Interviewer: We have a nanobody and its target, a DUF2380 domain-containing protein from Acidiphilium.

Target: MAFCIGPSVALAHQPTAGAKILVEPFDLFDTSIDHRAFVLADQKRWLVDAVTAMRSELADNKKLTVVNGAVTERATASALNSYQHPSACRSCAIDAARSAGAQYVFIGSIHKVSDLIIYMRGELDSVGHSQPLMVKSMEVKADNKTMILRAAATMVSAINRNLLLKNERP

Starting nanobody: QVQLVESGGGLVRPGGSLRLSCAASGSLSSEVVMGWYRQAPGKQRELVARITSSGRTDYADSVKGRFTISRDNAKNAVYLQMNSLKPEDTAVYYCNAIDIDRNFRQYWGQGTQVTVSS

Computed backbone of the complex, before any changes:
Amino acid sequence: MAFCIGPSVALAHQPTAGAKILVEPFDLFDTSIDHRAFVLADQKRWLVDAVTAMRSELADNKKLTVVNGAVTERATASALNSYQHPSACRSCAIDAARSAGAQYVFIGSIHKVSDLIIYMRGELDSVGHSQPLMVKSMEVKADNKTMILRAAATMVSAINRNLLLKNERP
Amino acid sequence: QVQLVESGGGLVRPGGSLRLSCAASGSLSSEVVMGWYRQAPGKQRELVARITSSGRTDYADSVKGRFTISRDNAKNAVYLQMNSLKPEDTAVYYCNAIDIDRNFRQYWGQGTQVTVSS
Repeated sequence: MAFCIGPSVALAHQPTAGAKILVEPFDLFDTSIDHRAFVLADQKRWLVDAVTAMRSELADNKKLTVVNGAVTERATASALNSYQHPSACRSCAIDAARSAGAQYVFIGSIHKVSDLIIYMRGELDSVGHSQPLMVKSMEVKADNKTMILRAAATMVSAINRNLLLKNERP
Repeated sequence: QVQLVESGGGLVRPGGSLRLSCAASGSLSSEVVMGWYRQAPGKQRELVARITSSGRTDYADSVKGRFTISRDNAKNAVYLQMNSLKPEDTAVYYCNAIDIDRNFRQYWGQGTQVTVSS
């Protein structure tokens, strides 16, 4: 019969302070031919919605503390020399996390390779480690808010899974 | 270490057809977007068509209904069937691959000339 459930399942109780994670705004890499102003504005708004949703969903994880957006913006601006995106400079993103007191940083980007072919890439890094904990790319099946938010939710699930495995005891 | 090699270009009269082929050598990941770009003299390179590993496609408006992209995933090959060709389709056609699992690294072929002329 199921013997006493291990502490990991009961770790919904989370007895210690959670690790801090910095969630960068999504970068957009767009090589499509659609440069109409309202399309660009919609994409920008949806990416803000996506990062906001990710921060909110990650905050439900009692093992994590999510660095708020204003602190994230300041730390990122400090760590990047002008002209760079967090997704183009992993070490800059890690520096931003370090300056914000975070142990982890998530770096997300949308790659619009054509009008209809869009990918989301996410990378989870730990401060002090040379390799990322997670790199995930997935196709966004349509260029709309719903599908961008679904991809972002998938990234949250991947982050939580990777952090659970890292902290899990035998 | 990945090389893309195009073939199938040539001279054709208006209204004619050509089929371009592109084969990749070397190791690509399982998630690759392949496609065709073209560049006419004095113009910027422009997208013609792209196709994902799952078969989703995207076309430039100027070629919709006339050109069809397809691929053979087992051969890492991509094809462009060009029908109802017009003089304005005259260009060097380049094969392109974007390796999604290798951080969207791009590879380009050397190009093949397509000339549509009477």

How does it sit?

Designer: Across several strands and a loop. Numbering sequentially along each chain, without an antibody scheme, binder Glu31 and Val33 in CDR1 touch target Tyr119. CDR2 meets the target's Val113 to Ile117 loop and Glu139, while CDR3 covers target His111, Tyr119 and Arg121. All structures and effects come from computed predictions, not measurements.

Interviewer: Would R56Y be a step backward for this binder?

Designer: No, the prediction is more like standing still. Binder Arg56 forms a salt bridge with target Glu139 and hydrogen-bonds to the target backbone at Leu116 and Lys141. Tyrosine instead rests against target Leu116 and Ile117, perhaps an even trade. The starting design remains the parent sequence, the best so far, on which each step builds.

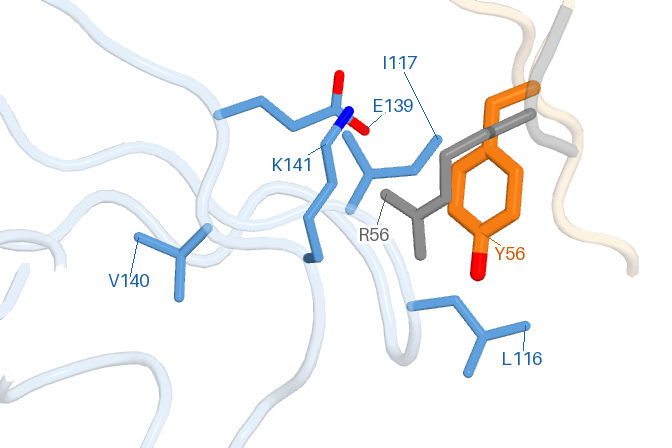
R56Y near target Leu116, Ile117, Glu139 and Lys141, with the old side chain gray, the new orange and target residues blue. Throughout, dashed lines are the polar contacts of just the one model drawn; the text follows the consensus of the predictions, so the two can differ.

Interviewer: Weaker or stronger: the binder with V33I+T57S+D58N?

Designer: Predicted weaker, so it is dropped. Binder Val33 touches target Tyr119, Thr57 only grazes the target loop, and Asp58 hydrogen-bonds to that loop. The variant has no reliable pose, so the cause stays open.

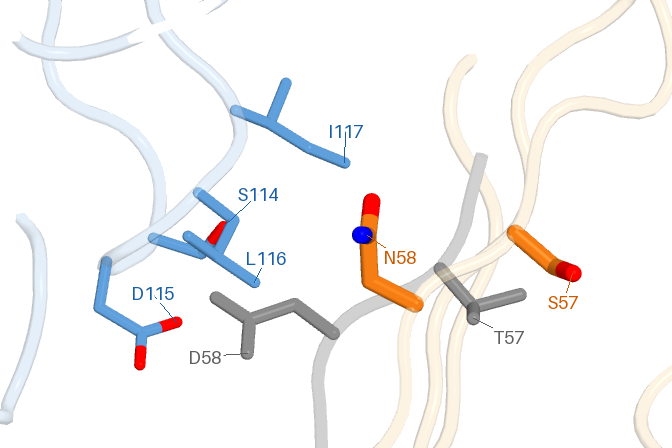
D58N and T57S beside the target loop from Ser114 to Ile117.

Interviewer: How would you classify R56K+N103G?

Designer: As affinity-reducing in the prediction, and it isn't kept. Lysine preserves arginine's polar contacts, but glycine gives up binder Asn103's hydrogen bond and packing with target Arg121. Binder Asp58 also loses its bonds to the target backbone. Either loss could matter.

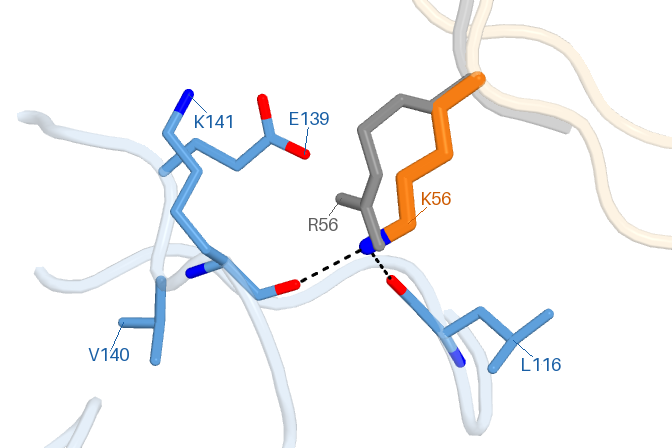
R56K with target Leu116, Glu139 and Lys141.

Interviewer: Is D58E expected to increase affinity?

Designer: Yes, an increase is expected, and it enters the parent sequence. Glutamate keeps the hydrogen bond to target Ser114 and contact with Leu116, though it loses the backbone bonds. It no longer sits close to target Asp115, so the longer side chain may relieve repulsion between negative charges. Binder Arg50 also gains contact with target Ile117.

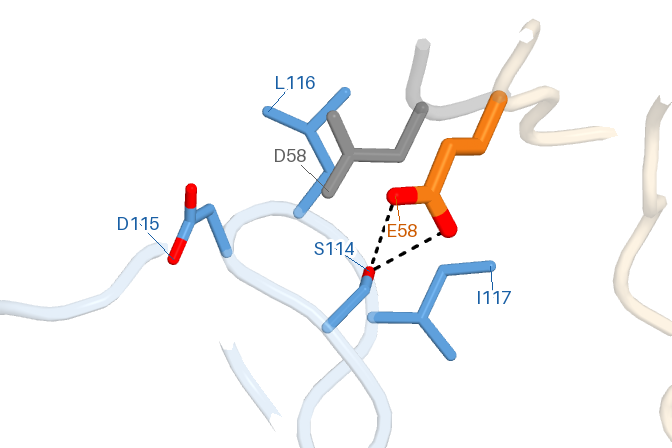
D58E with target Ser114, Asp115, Leu116 and Ile117.

Interviewer: Is I100L+N103V+F104Q a gain-of-affinity combination?

Designer: Yes, predicted affinity improves, and all three carry forward. Binder Leu100 keeps target Tyr119, adding contact with His111 and a backbone hydrogen bond to Ser137. Binder Val103 loses the hydrogen bond to target Arg121 but reaches Phe29. Binder Gln104 trades phenylalanine's broad packing for a hydrogen-bonded contact with target His111. Binder Asp101 also engages target Arg121 and Val135. No single substitution can take the credit.

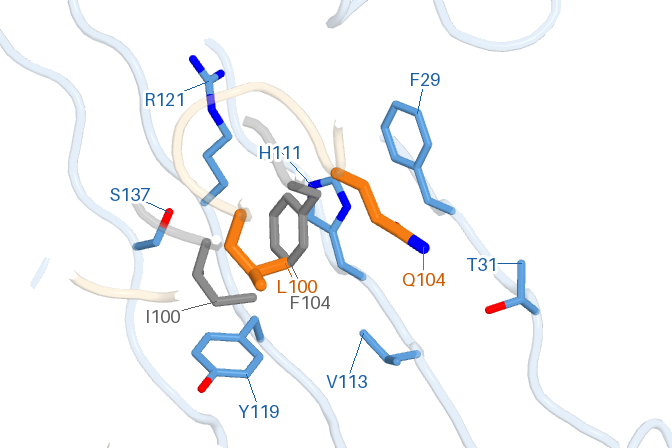
F104Q and I100L with target His111, Tyr119, Arg121 and Ser137.

Interviewer: Would L100K set the binder back?

Designer: Yes, predicted binding worsens greatly, so leucine stays. No dependable pose emerges. Leucine lies against the rings of target His111 and Tyr119, where burying a charge is probably costly.

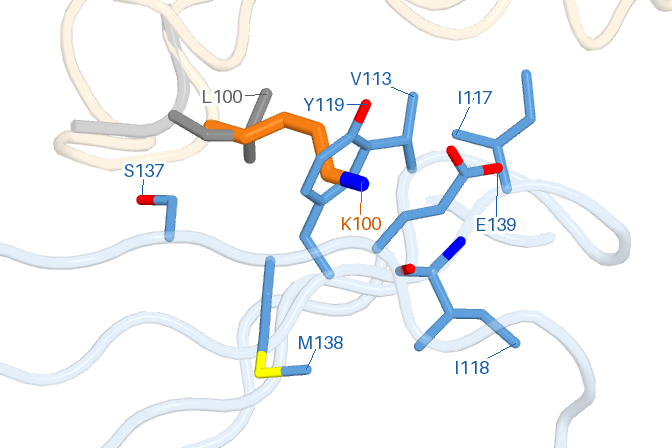
L100K laid onto the earlier pose, near target Ile117, Tyr119 and Ser137.

Interviewer: Weaker or stronger with L100I?

Designer: Predicted stronger, so isoleucine returns to the parent sequence. It keeps target His111 and Tyr119 and replaces the backbone bond to target Ser137 with packing. Its branching may fit better, even though binder Glu31 and Asp101 lose hydrogen bonds.

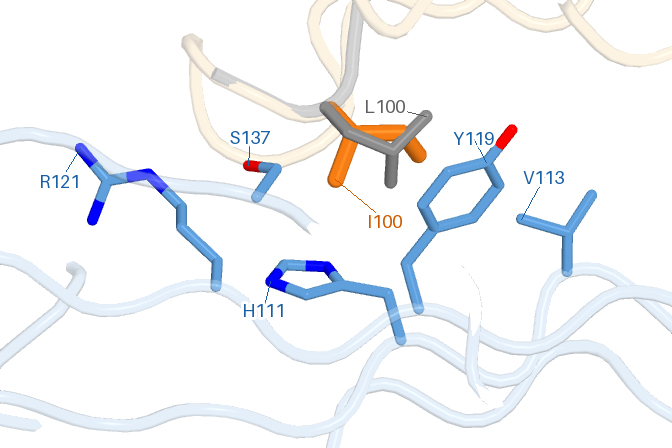
L100I with target His111, Tyr119 and Ser137.

Interviewer: Is T52F affinity-enhancing, affinity-reducing or neutral?

Designer: Strongly affinity-reducing, as modelled, and discarded. Binder Thr52 touches target Ile117 and Glu139. Phenylalanine touches target Ile117 and Tyr119, while binder Ile100 loses target Ser137. The ring may be too bulky for the loops to settle.

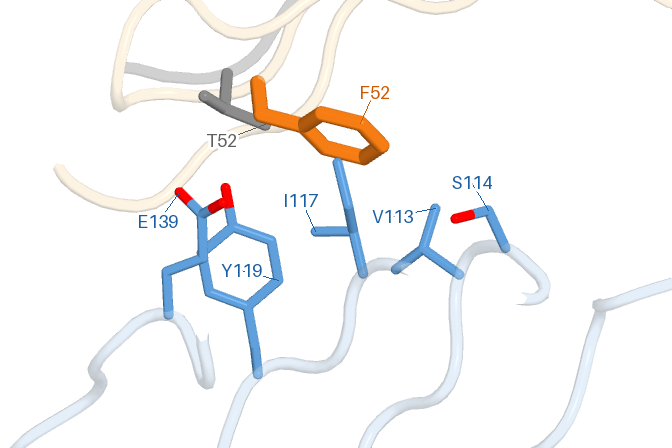
T52F with target Ile117, Tyr119 and Glu139.

Interviewer: Should we expect S53T to raise affinity?

Designer: No, little change is expected, and serine stays. Either side chain only brushes target Tyr119, so the added methyl seems to have little to do.

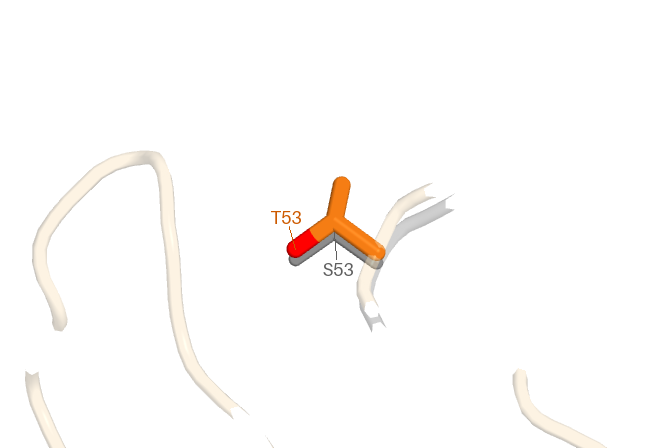
S53T, with no target residue close enough to draw.

Interviewer: Does T52S+V103N bring a gain in affinity?

Designer: Yes, computed affinity improves, and both are kept. Binder Ser52 still touches target Ile117 and now hydrogen-bonds to Glu139. Neighbouring binder Ser53 gains hydrogen bonds to target Tyr119 and Glu139, although binder Arg56 loses its salt bridge. Binder Asn103 keeps target Arg121 but leaves Phe29. The smaller serine may let CDR2 settle closer, but the two effects aren't separated.

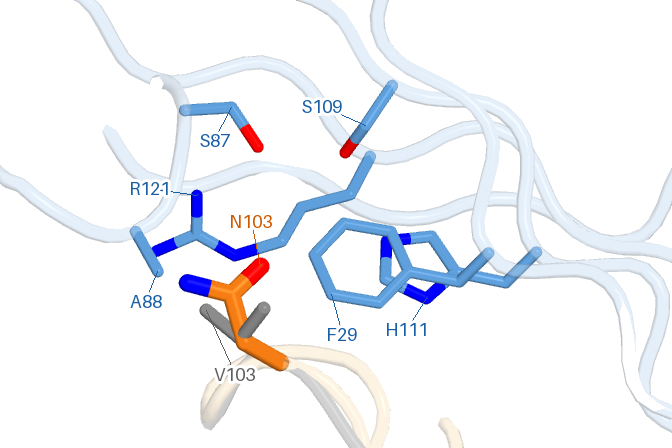
V103N with target Phe29, His111 and Arg121.

Interviewer: Would S52K be a step backward?

Designer: Yes, a large one in predicted binding, so serine stays. The variant cannot be placed with confidence. Lysine might seem a partner for target Glu139, but it is probably too long for the space beside target Ile117.

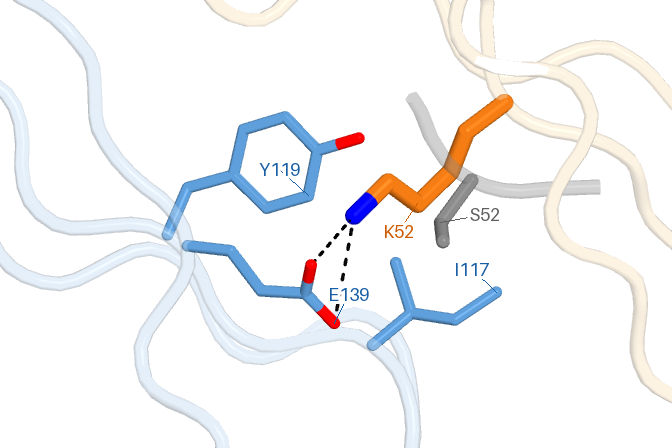
S52K with target Ile117, Tyr119 and Glu139.

Interviewer: Weaker or stronger: S30I+M34L+Q104G?

Designer: Neither, by prediction, so the parent sequence stands. Binder positions 30 and 34 make no lasting target contact before or after. Glycine loses the hydrogen bond to target His111, but new ones may compensate: binder Ile100's backbone to target Arg121, and binder Asn103 to target Ser87 and Ser109.

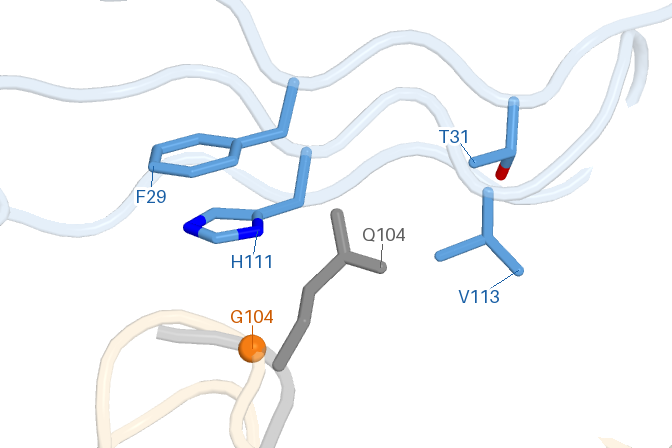
Q104G with target Phe29, Thr31, His111 and Val113.

Interviewer: How does E58M+Q104N classify?

Designer: Affinity-reducing in the prediction, and set aside. Asparagine keeps glutamine's contacts with target His111. Methionine loses glutamate's hydrogen bond to target Ser114 and packing against Leu116 and Ile117, and binder Arg50 loses target Ile117 too. That points toward binder position 58 without isolating it.

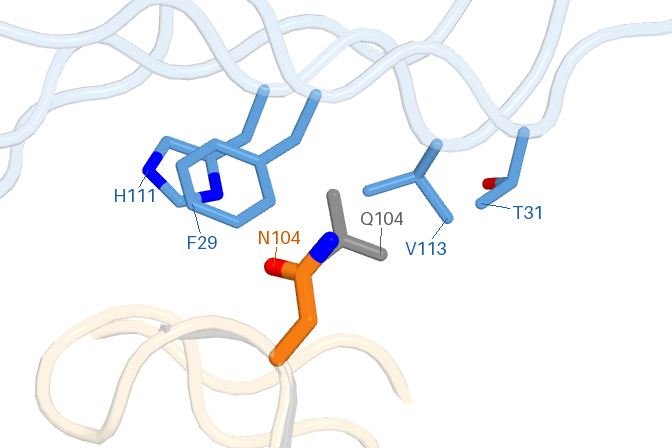
Q104N with target Phe29, Thr31, His111 and Val113.

Interviewer: Is S52F expected to increase affinity?

Designer: No, a large decrease is expected, and serine remains. The ring touches target Leu116, Ile117 and Glu139, and binder Arg56 regains its salt bridge, but the hydrogen bonds from binder positions 52 and 53 vanish. Again, bulk seems to be the problem.

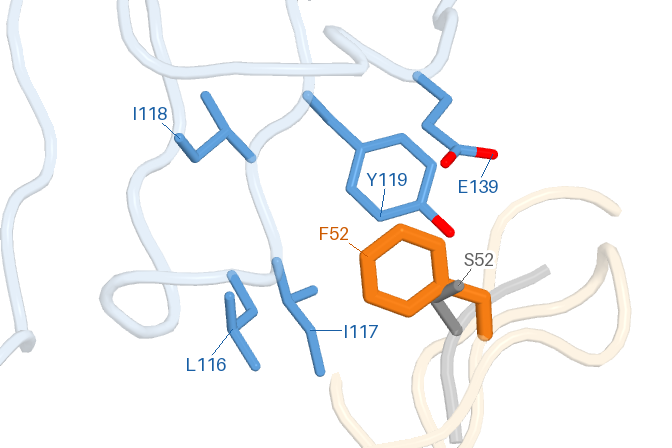
S52F with target Leu116, Ile117, Tyr119 and Glu139.

Interviewer: Is Q104H a gain-of-affinity substitution?

Designer: No, it reduces predicted affinity, so glutamine stays. Histidine keeps target His111 and adds target Phe29 and Ser109. However, binder Glu58 loses its hydrogen bond to target Ser114 and contact with Leu116, and binder Arg50 loses target Ile117. The local gains may come at CDR2's expense.

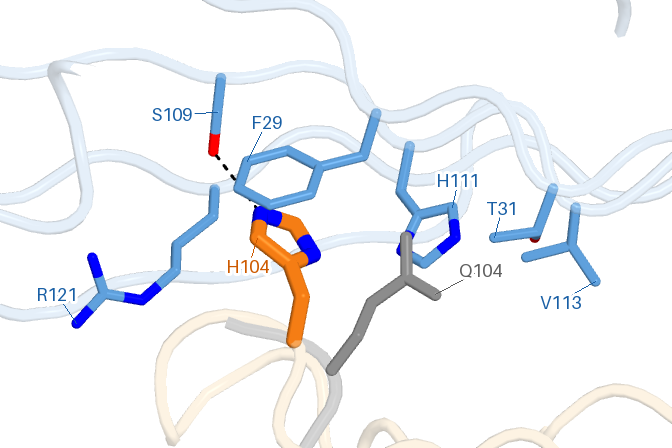
Q104H with target Phe29, Ser109 and His111.

Interviewer: Would R50K+S52K+R56Y move the binder backward?

Designer: Yes, modelled binding worsens sharply, and it is dropped. In the parent sequence these positions contact target Val113, Leu116, Ile117, Glu139 and Lys141; the variant has no trustworthy pose. S52K alone is similarly damaging, so it could be enough to explain this.

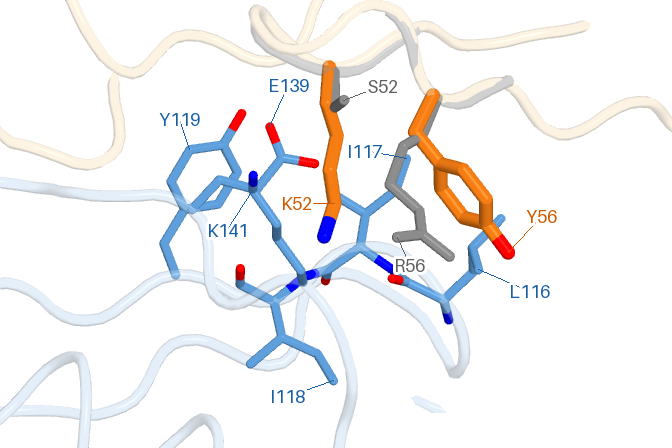
R56Y and S52K laid onto the earlier pose, near target Leu116, Ile117, Glu139 and Lys141.

Interviewer: Weaker or stronger with V33R+R50F+T57D?

Designer: Predicted far weaker, and not kept. Binder Val33 and Arg50 both lie against target Val113 and Ile117, while binder Thr57 skims target Leu116. A long, charged arginine replacing valine may disrupt that hydrophobic contact, but without a reliable pose the blame can't be assigned.

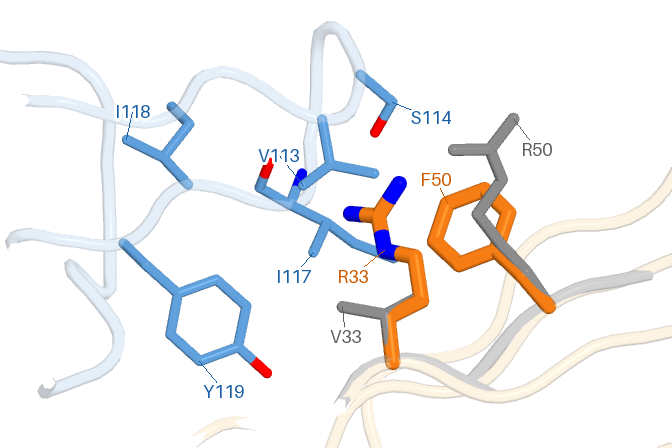
V33R and R50F laid onto the earlier pose, near target Val113, Ile117 and Tyr119.

Interviewer: Which design comes out best?

Designer: The current parent sequence, with a confidently modelled interface and far better predicted binding than the start. Its net change is T52S+D58E+F104Q, since binder positions 100 and 103 have reverted.

Final nanobody: QVQLVESGGGLVRPGGSLRLSCAASGSLSSEVVMGWYRQAPGKQRELVARISSSGRTEYADSVKGRFTISRDNAKNAVYLQMNSLKPEDTAVYYCNAIDIDRNQRQYWGQGTQVTVSS

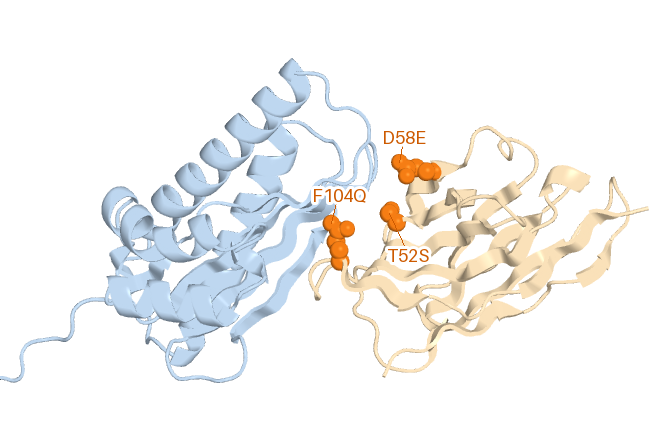
The final complex, with the target pale blue, the binder pale orange and side chains that differ from the start as orange spheres.

Interviewer: What does this target want from a binder?

Designer: The predictions favor branched hydrophobic side chains around target Tyr119: valine at binder position 33 and isoleucine, ahead of leucine, at 100. In CDR2 they favor small, polar Ser52, which joins binder Ser53 and Ser54 in hydrogen-bonding to target Glu139, and binder Glu58 reaching target Ser114. Binder Arg50 lies along that same target loop.

In CDR3, the favored design has Asp101 and Asn103 meeting target Arg121, and binder Gln104 bonding to target His111, though glycine there is tolerated in one combination. Binder position 56 also accepts tyrosine in the starting design.

The predictions argue against bulky or long side chains at binder position 52, lysine at 100 and histidine at 104. Extra contacts in one loop may not help when another loop loses its hold.